Student: The target is a SLATT domain-containing protein from Actinomycetota.

Target sequence: MSLIPAGLPESHQSIAAEADRIHESALWSAQGQFEQAKLWRLINLFLGVPAAALAAISGGTALGGDLGIWPGVLALISAALTATLTTVNASRRMTQAQASANAYLQLQTAARQFLTIDLADLTREDARDALRNLTNSRDELNKTSDPPGRLAYKKSKKNISGGGQNYSADGDE

Starting nanobody sequence: QVQLQESGGGLVQAGGSLRLSCAVSGITVDLLIVYWYRQAPGKQRELVAIIYLFGYISYADSAKGRFTISRDNTKNTVYLQMDNLKPEDTAVYYCNAVYAPDNYWGQGTQVTVSS

The two are predicted to dock like this:
């Protein structure tokens, strides 16, 4: 969706176009990071909750009597789930993705505010300077953010398309 | 919850200086893009200065050379140092911060510059 205001001076049009690109790019990156955070939250729950439950049941049944190998089997399953969760570090990855998503949304909102409120009232030099700072902020975020996984990428693309944004896909399917 | 509180406004003679403060609570100020806007009576609100996530700074033409925006992470505060004030700088100054999905606004602080 283009946010370039009508009646913008010709001197500002290329600046507006690049800022609109930053706005769209930041929205896309934020959605990818939010979907990545959601997936890591689900992984954390689906491994962590069963692991804790099986450990509790295993301990309870081991203390309660002769149930053969079942307390040991449950303990081994719980340990495998816990080891998997620790190895992928799902909780940390979730928190990192959420922080990155919020930063990209801040950049997206700043680009929108620039396009819709500030740009028309700035001189060309001031508008160019503000665009440079938006670009610098995007580049720093891109350096410090984890790229989204394939599932998060597919969900973010679906969310953006469902929001009514003009679609210009090259049809690689 | 992100909250912004401006302070430091007041009455000053032309040619004087004021330093406005935007105290931020609920979040570390270096995670915000912080704006200073001003609105004179009967006029539209106009941008004064911006400080971006990594400390990049932009000024509106009316502020260049006279105003300085800065951020103090230890006090969690953004400052607007206003030097060589003129009567046309008389306005309510607002601190605005972006922390997605929302924008946050302070209540504003009045700056009055007498001739």
């Amino acid at each position: 969706m283009s946010l370039i205001p009508a009646g913008l001076p010709e001197s500002h049009q290329s600046i507006a176009a690049e800022a609109d690109r930053i706005h769209e790019s930041a929205l896309w990156s934020a959605q990818g990071q939010f979907e990545q955070a959601k997936l890591w939250r689900l992984i954390n729950l689906f491994l962590g909750v069963p692991a804790a439950a099986l450990a509790a049941i295993s301990g309870g049944t081991a203390l309660g009597g002769d149930l053969g190998i079942w307390p040991g089997v449950l303990a081994l399953i719980s340990a495998a789930l816990t080891a998997t969760l620790t190895t992928v570090n799902a909780s940390r990855r979730m928190t990192q993705a959420q922080a990155s998503a919020n930063a990209y949304l801040q950049l997206q909102t700043a680009a929108r505010q620039f396009l819709t409120i500030d740009l028309a009232d700035l001189t060309r030099e001031d508008a160019r300077d503000a665009l440079r700072n938006l670009t610098n902020s995007r580049d720093e975020l891109n350096k410090t953010s984890d790229p989204p996984g394939r599932l998060a990428y597919k969900k973010s693309k679906k969310n953006i398309s469902g929001g009514g944004q003009n679609y210009s896909a090259d049809g690689d399917e | 919850q992100v909250q912004l509180q401006e302070s430091g406004g007041g009455l000053v003679q032309a040619g004087g200086s004021l330093r406005l403060s935007c105290a931020v609570s609920g979040i570390t100020v270096d995670l915000l893009i912080v704006y200073w806007y001003r609105q004179a009576p009967g006029k539209q609100r106009e941008l004064v200065a911006i400080i971006y996530l990594f400390g990049y700074i932009s000024y509106a033409d009316s502020a260049k050379g006279r105003f300085t925006i800065s951020r103090d992470n230890t006090k969690n505060t953004v400052y607007l140092q206003m030097d060589n004030l003129k009567p046309e700088d008389t306005a309510v100054y607002y601190c605005n911060a972006v922390y997605a999905p929302d924008n946050y606004w302070g209540q504003g602080t009045q700056v009055t510059v007498s001739s």

Nothing here is measured; every structure and outcome is a computed prediction.

Where does the binder's Ala100 to Leu variant land relative to the starting design, our first reference?

Tutor: Below it, in predicted binding. Leucine adds hydrophobic bulk to CDR3, but neither design can be placed reliably on the target, so contacts cannot explain the decline.

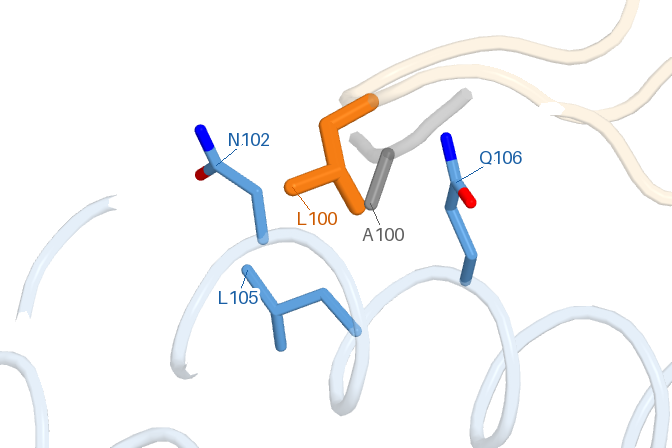
Binder Ala100 to Leu, with the old side chain gray, the new one orange, and target Asn102, Leu105 and Gln106 blue. The close-ups each come from a single predicted structure, whose polar contacts are dashed; some don't hold up in repeat predictions, and the text doesn't count them.

Student: Would the Tyr56 to His variant be a stronger or a weaker candidate?

Tutor: Weaker, the prediction suggests. This CDR2 position gets a smaller, more polar ring. How either version sits on the target is uncertain, leaving the cause open.

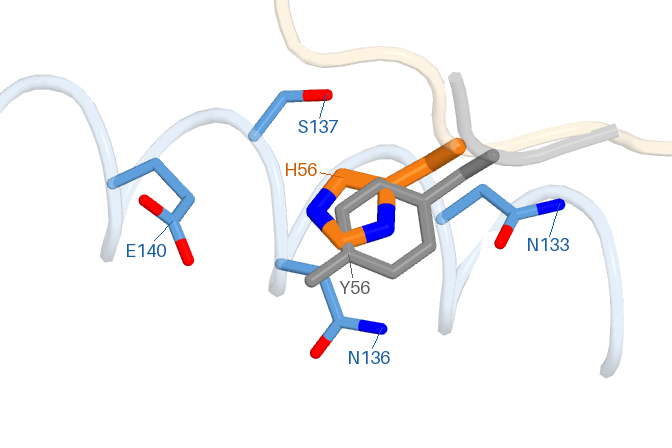
Binder Tyr56 to His, with target Asn133, Asn136, Ser137 and Glu140.

Student: Does Tyr56 to Leu weaken binding?

Tutor: Yes, it is predicted to. Leucine gives up both the aromatic ring and the hydroxyl, though without a dependable model of the complex, neither loss can be blamed.

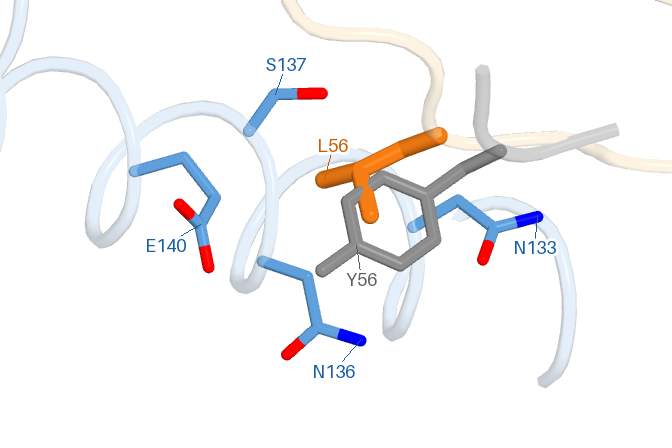
Binder Tyr56 to Leu, with target Asn133, Asn136, Ser137 and Glu140.

Student: True or false: compared with the reference, Leu53 to Thr changes binding very little.

Tutor: False; predicted binding deteriorates. A hydrophobic CDR2 side chain becomes smaller and more polar. The binder's placement remains too doubtful to say why that hurts.

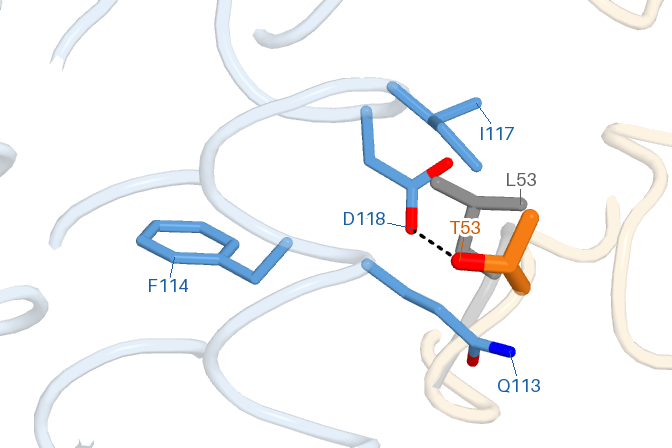
Binder Leu53 to Thr, with the earlier binder laid onto the variant's pose beside target Gln113, Phe114, Ile117 and Asp118.

Student: Up, down, or flat: binding after Val98 to Ile?

Tutor: Up, as modelled, and this variant becomes the reference. A credible pose now emerges, with Ile98 in CDR3 resting against Thr109, Ala110 and Gln113 on a target helix. Isoleucine keeps valine's branched shape and adds one carbon, which may fill the space over the target's small Ala110 more snugly.

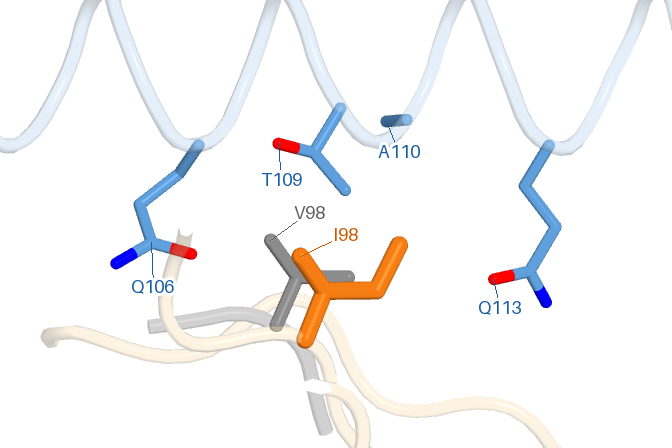
Binder Val98 to Ile, with target Gln106, Thr109, Ala110 and Gln113.

Student: I'm tempted to drop Phe54 to Arg from the panel. Would that mean missing a better binder?

Tutor: No, drop it; predicted binding declines sharply. Phe54 in CDR2 lies against target Glu140 and Leu141, whereas the arginine variant has no reliable placement. Although arginine could in principle pair with the glutamate, this spot seems to prefer a nonpolar surface covering the leucine and the glutamate's carbon chain.

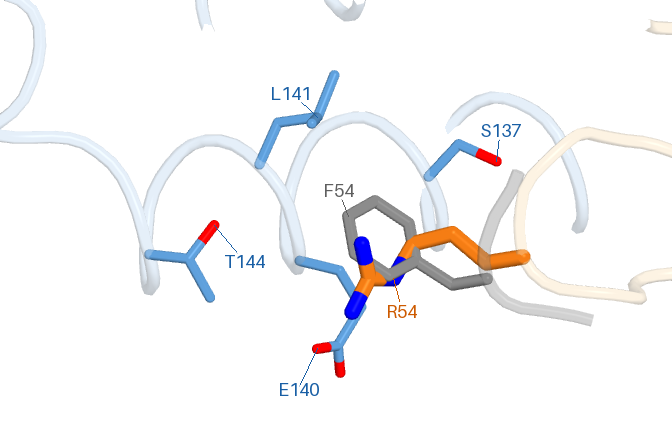
Binder Phe54 to Arg, with target Ser137, Glu140, Leu141 and Thr144.

Student: Where does Tyr56 to Lys land relative to the reference?

Tutor: Far below it, by prediction. Tyr56 lies along target Asn133, Asn136, Ser137 and Glu140, and hydrogen-bonds to that glutamate. With lysine, the pose becomes uncertain. A flexible, positively charged chain apparently cannot replace a broad ring tipped with a hydroxyl.

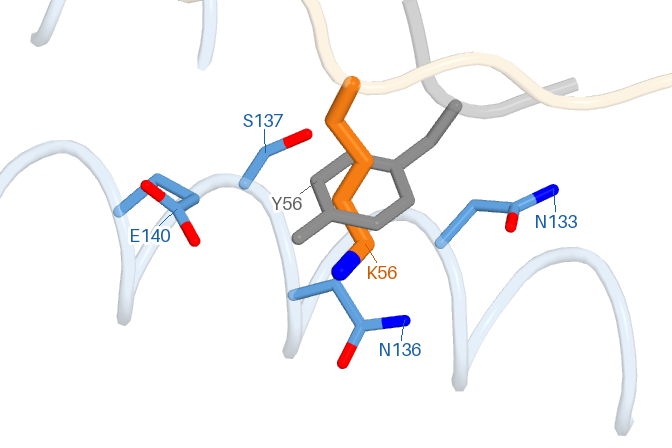
Binder Tyr56 to Lys, with target Asn133, Asn136, Ser137 and Glu140.

Student: Would Tyr99 to His make a stronger or a weaker candidate?

Tutor: Much weaker, it seems from the prediction. Tyr99 in CDR3 leans on target Gln106, and the variant has no trustworthy pose. Histidine may cover the glutamine less well or alter the loop's shape; that contact alone hardly explains so large a loss.

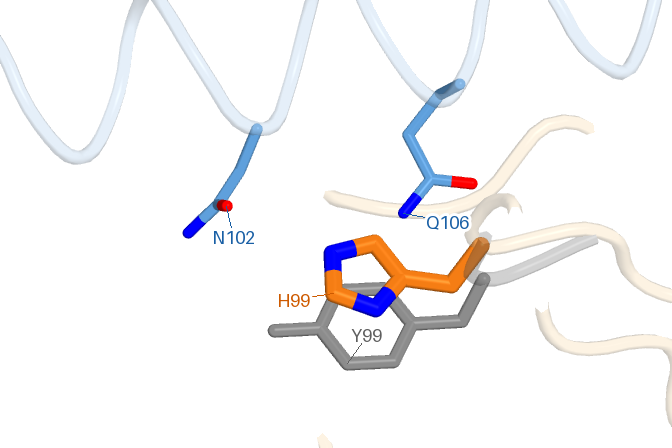
Binder Tyr99 to His, with the variant laid onto the earlier design's pose beside target Asn102 and Gln106.

Student: With Ile98 now in the binder, does Tyr56 to Leu weaken binding?

Tutor: Yes, predicted binding falls steeply. The reference has tyrosine's packing along the helix and its hydrogen bond to target Glu140, while the variant cannot be placed with confidence. Taken with histidine and lysine, this suggests that neither polarity nor hydrophobicity alone is enough here.

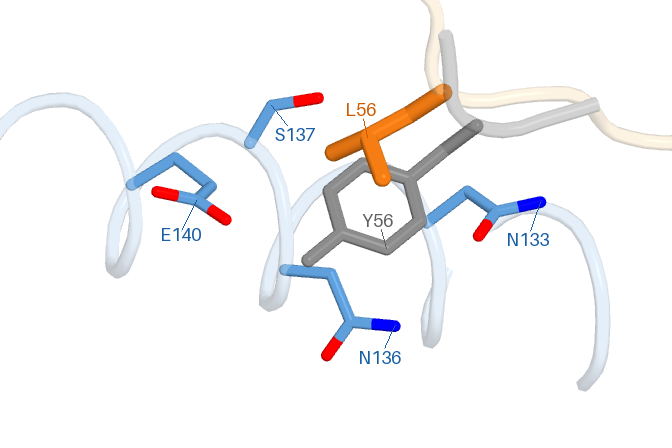
Tyr56 to Leu in the Ile98 binder, with target Asn133, Asn136, Ser137 and Glu140.

Student: True or false: on this reference, Ala100 to Leu changes binding very little.

Tutor: False; computed binding deteriorates greatly. Ala100 tucks against target Leu105 and Gln106, and leucine leaves the pose unresolved. A hydrophobic neighbour might seem to invite a larger side chain, but there may be room only for a small one.

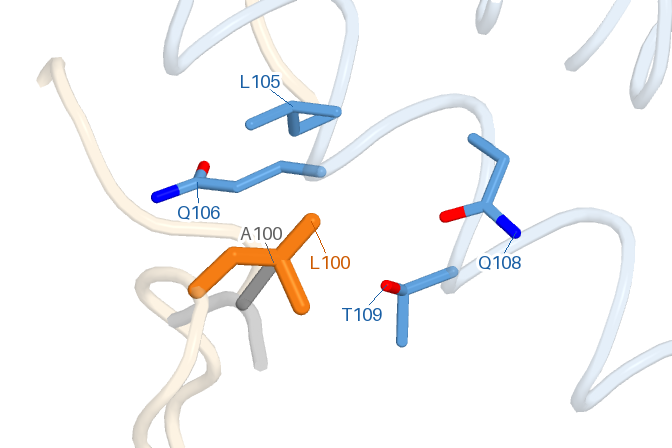
Binder Ala100 to Leu, with target Leu105, Gln106, Gln108 and Thr109.

Student: Up, down, or flat: binding after Ile57 to His?

Tutor: Down, in the prediction. Ile57 in CDR2 hydrogen-bonds to target Asn133 through its backbone, and the variant's placement is unclear. Histidine has the same backbone atoms, so the effect may be indirect, perhaps through the way isoleucine holds that stretch in shape.

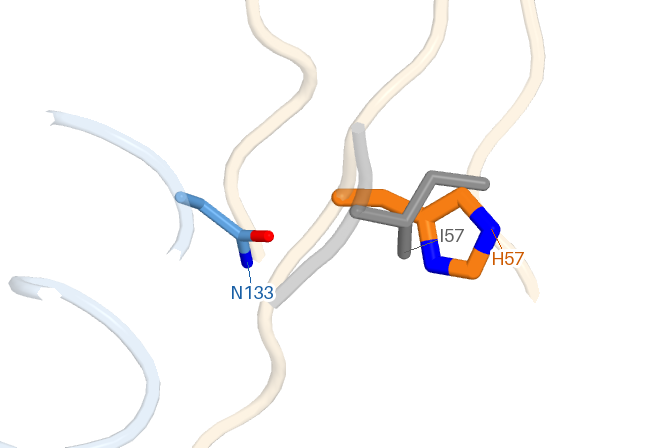
Binder Ile57 to His, with target Asn133.

Student: I'm tempted to drop Tyr52 to Phe. Would that mean missing a better binder?

Tutor: Yes, keep it; it is predicted to bind better, and joins Ile98 in the reference. Both rings at this CDR2 position press against target Asn133 and Leu134, so the contacts do not explain the gain. Possibly it helps to remove a hydroxyl that would shed water without finding a hydrogen-bond partner.

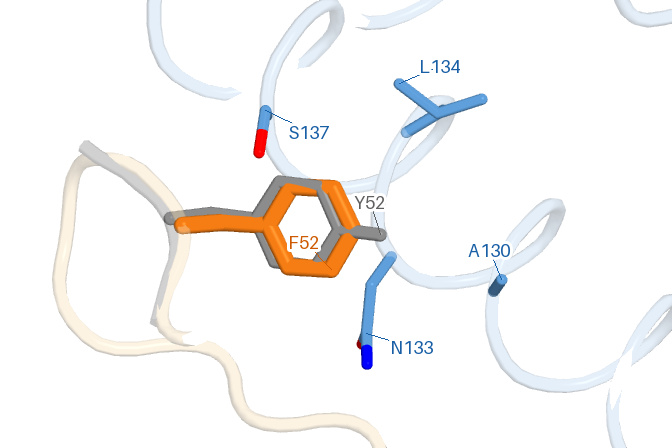
Binder Tyr52 to Phe, with target Ala130, Asn133, Leu134 and Ser137.

Student: Where does Pro101 to Gln land relative to that reference?

Tutor: Above it in predicted binding, so this mutation is carried forward too. Pro101 only grazes target Arg112, whereas Gln101 settles against target Leu105. Binder Ile98 gains packing and a backbone hydrogen bond with target Gln106. Binder Ala100 trades target Leu105 for Asn102 and loses its own backbone bond to Gln106, while binder Leu53 leaves target Ala103. Removing proline's rigid ring plausibly lets CDR3 reseat itself along the helix.

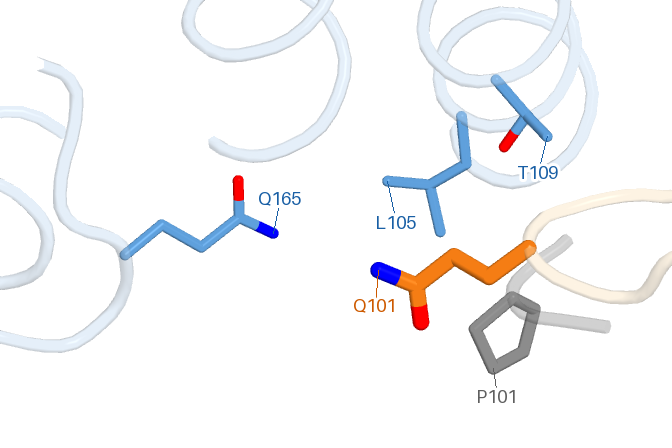
Binder Pro101 to Gln, with target Leu105, Thr109 and Gln165.

Student: Would the Leu31 to Phe variant be a stronger or a weaker candidate?

Tutor: Neither; its predicted binding seems equivalent, and the reference stays. Either residue at this CDR1 position makes a backbone hydrogen bond to target Gln106, which may be why exchanging the side chain matters little.

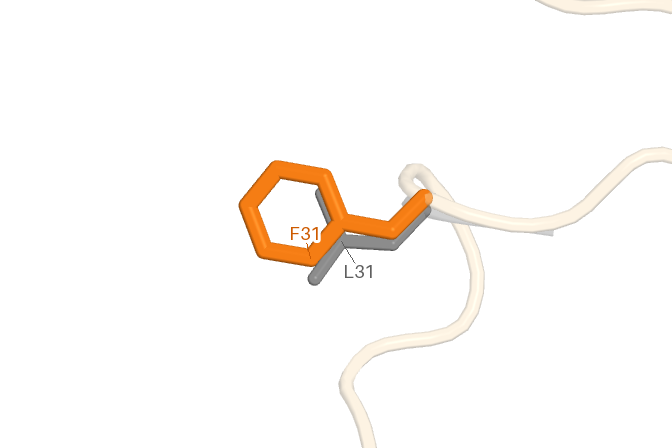
Binder Leu31 to Phe, with no target residue near enough to be drawn.

Student: Does Ile33 to Phe weaken binding?

Tutor: No, modelled binding looks unaffected, so Ile33 stays in CDR1. Isoleucine touches target Gln106, while phenylalanine also reaches Leu107, Ala110 and Ser137. Binder Phe52, Ile98 and Tyr99 pick up target Ala130, Gln113 and Gln106 respectively, and binder Ala100 loses target Asn102. The cost of accommodating the ring may offset the wider contact.

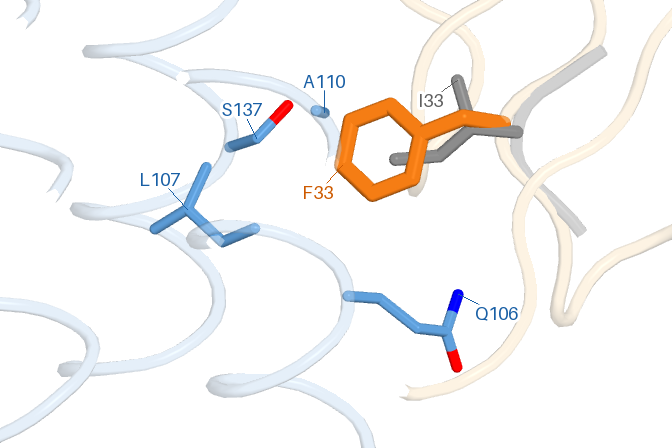
Binder Ile33 to Phe, with target Gln106, Leu107, Ala110 and Ser137.

Student: True or false: Phe54 to Val changes binding very little.

Tutor: False; binding is expected to deteriorate. Valine still meets target Glu140 but no longer reaches Leu141, and a new contact between binder Ile98 and target Gln113 does not compensate. Together with arginine, this suggests that position 54 needs both reach and nonpolar character.

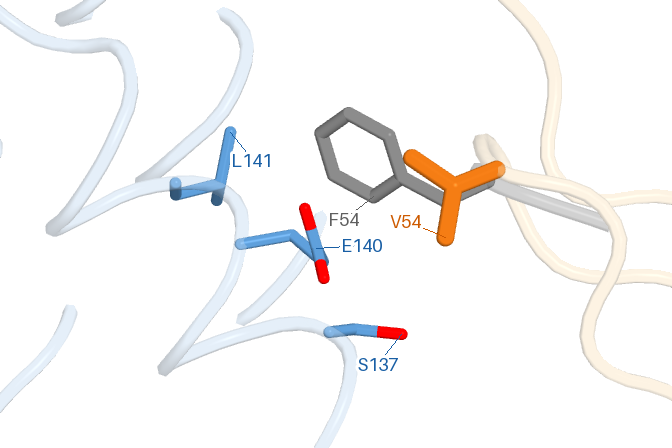
Binder Phe54 to Val, with target Ser137, Glu140 and Leu141.

Student: Which design comes out best overall?

Tutor: The one combining Val98 to Ile, Tyr52 to Phe and Pro101 to Gln. Its predicted binding is far better than the starting design's, with moderate confidence in the modelled interface.

Final sequence: QVQLQESGGGLVQAGGSLRLSCAVSGITVDLLIVYWYRQAPGKQRELVAIIFLFGYISYADSAKGRFTISRDNTKNTVYLQMDNLKPEDTAVYYCNAIYAQDNYWGQGTQVTVSS

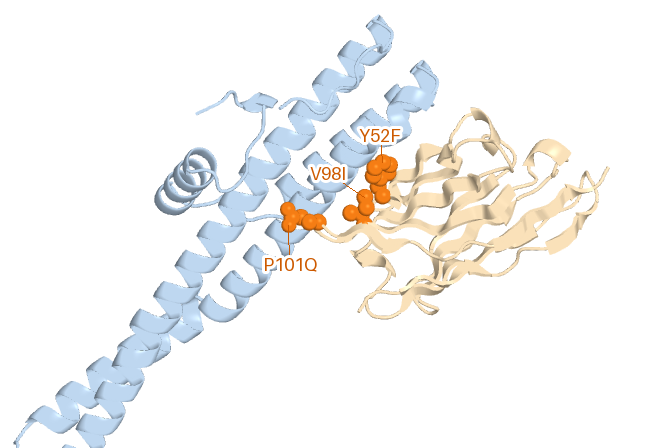
The whole final complex, with the target pale blue, the binder pale orange, and the mutated side chains Phe52, Ile98 and Gln101 as orange spheres.

Student: What does this target want from a binder?

Tutor: The predictions favor aromatic CDR2 side chains along the target's helical surface from Asn133 to Leu141: phenylalanine at 52 and 54, and tyrosine at 56, hydrogen-bonded to target Glu140. In CDR3, facing target Asn102 to Ala110, they favor isoleucine at 98, a small alanine at 100 and glutamine over proline at 101, with Tyr99 retained.

Other modelled contacts support these, though no variant tests them. Binder Tyr37, Asn96 and Asn103 hydrogen-bond to target Gln113, against which binder Tyr35 rests. Binder Leu47 covers target Asp118 and Leu122, binder Ser58 hydrogen-bonds to target Asp129 and Asn133, and binder Lys64 forms a salt bridge with target Asp126, despite the like charge of binder Asp61 nearby.

The predictions disfavor positive charges at binder positions 54 and 56, even beside a target glutamate, as well as smaller replacements for the rings at 54, 56 and 99, histidine at 57, leucine at 100 and, in the starting design, threonine at 53. Extra aromatic bulk at 31 or 33 brings no predicted gain.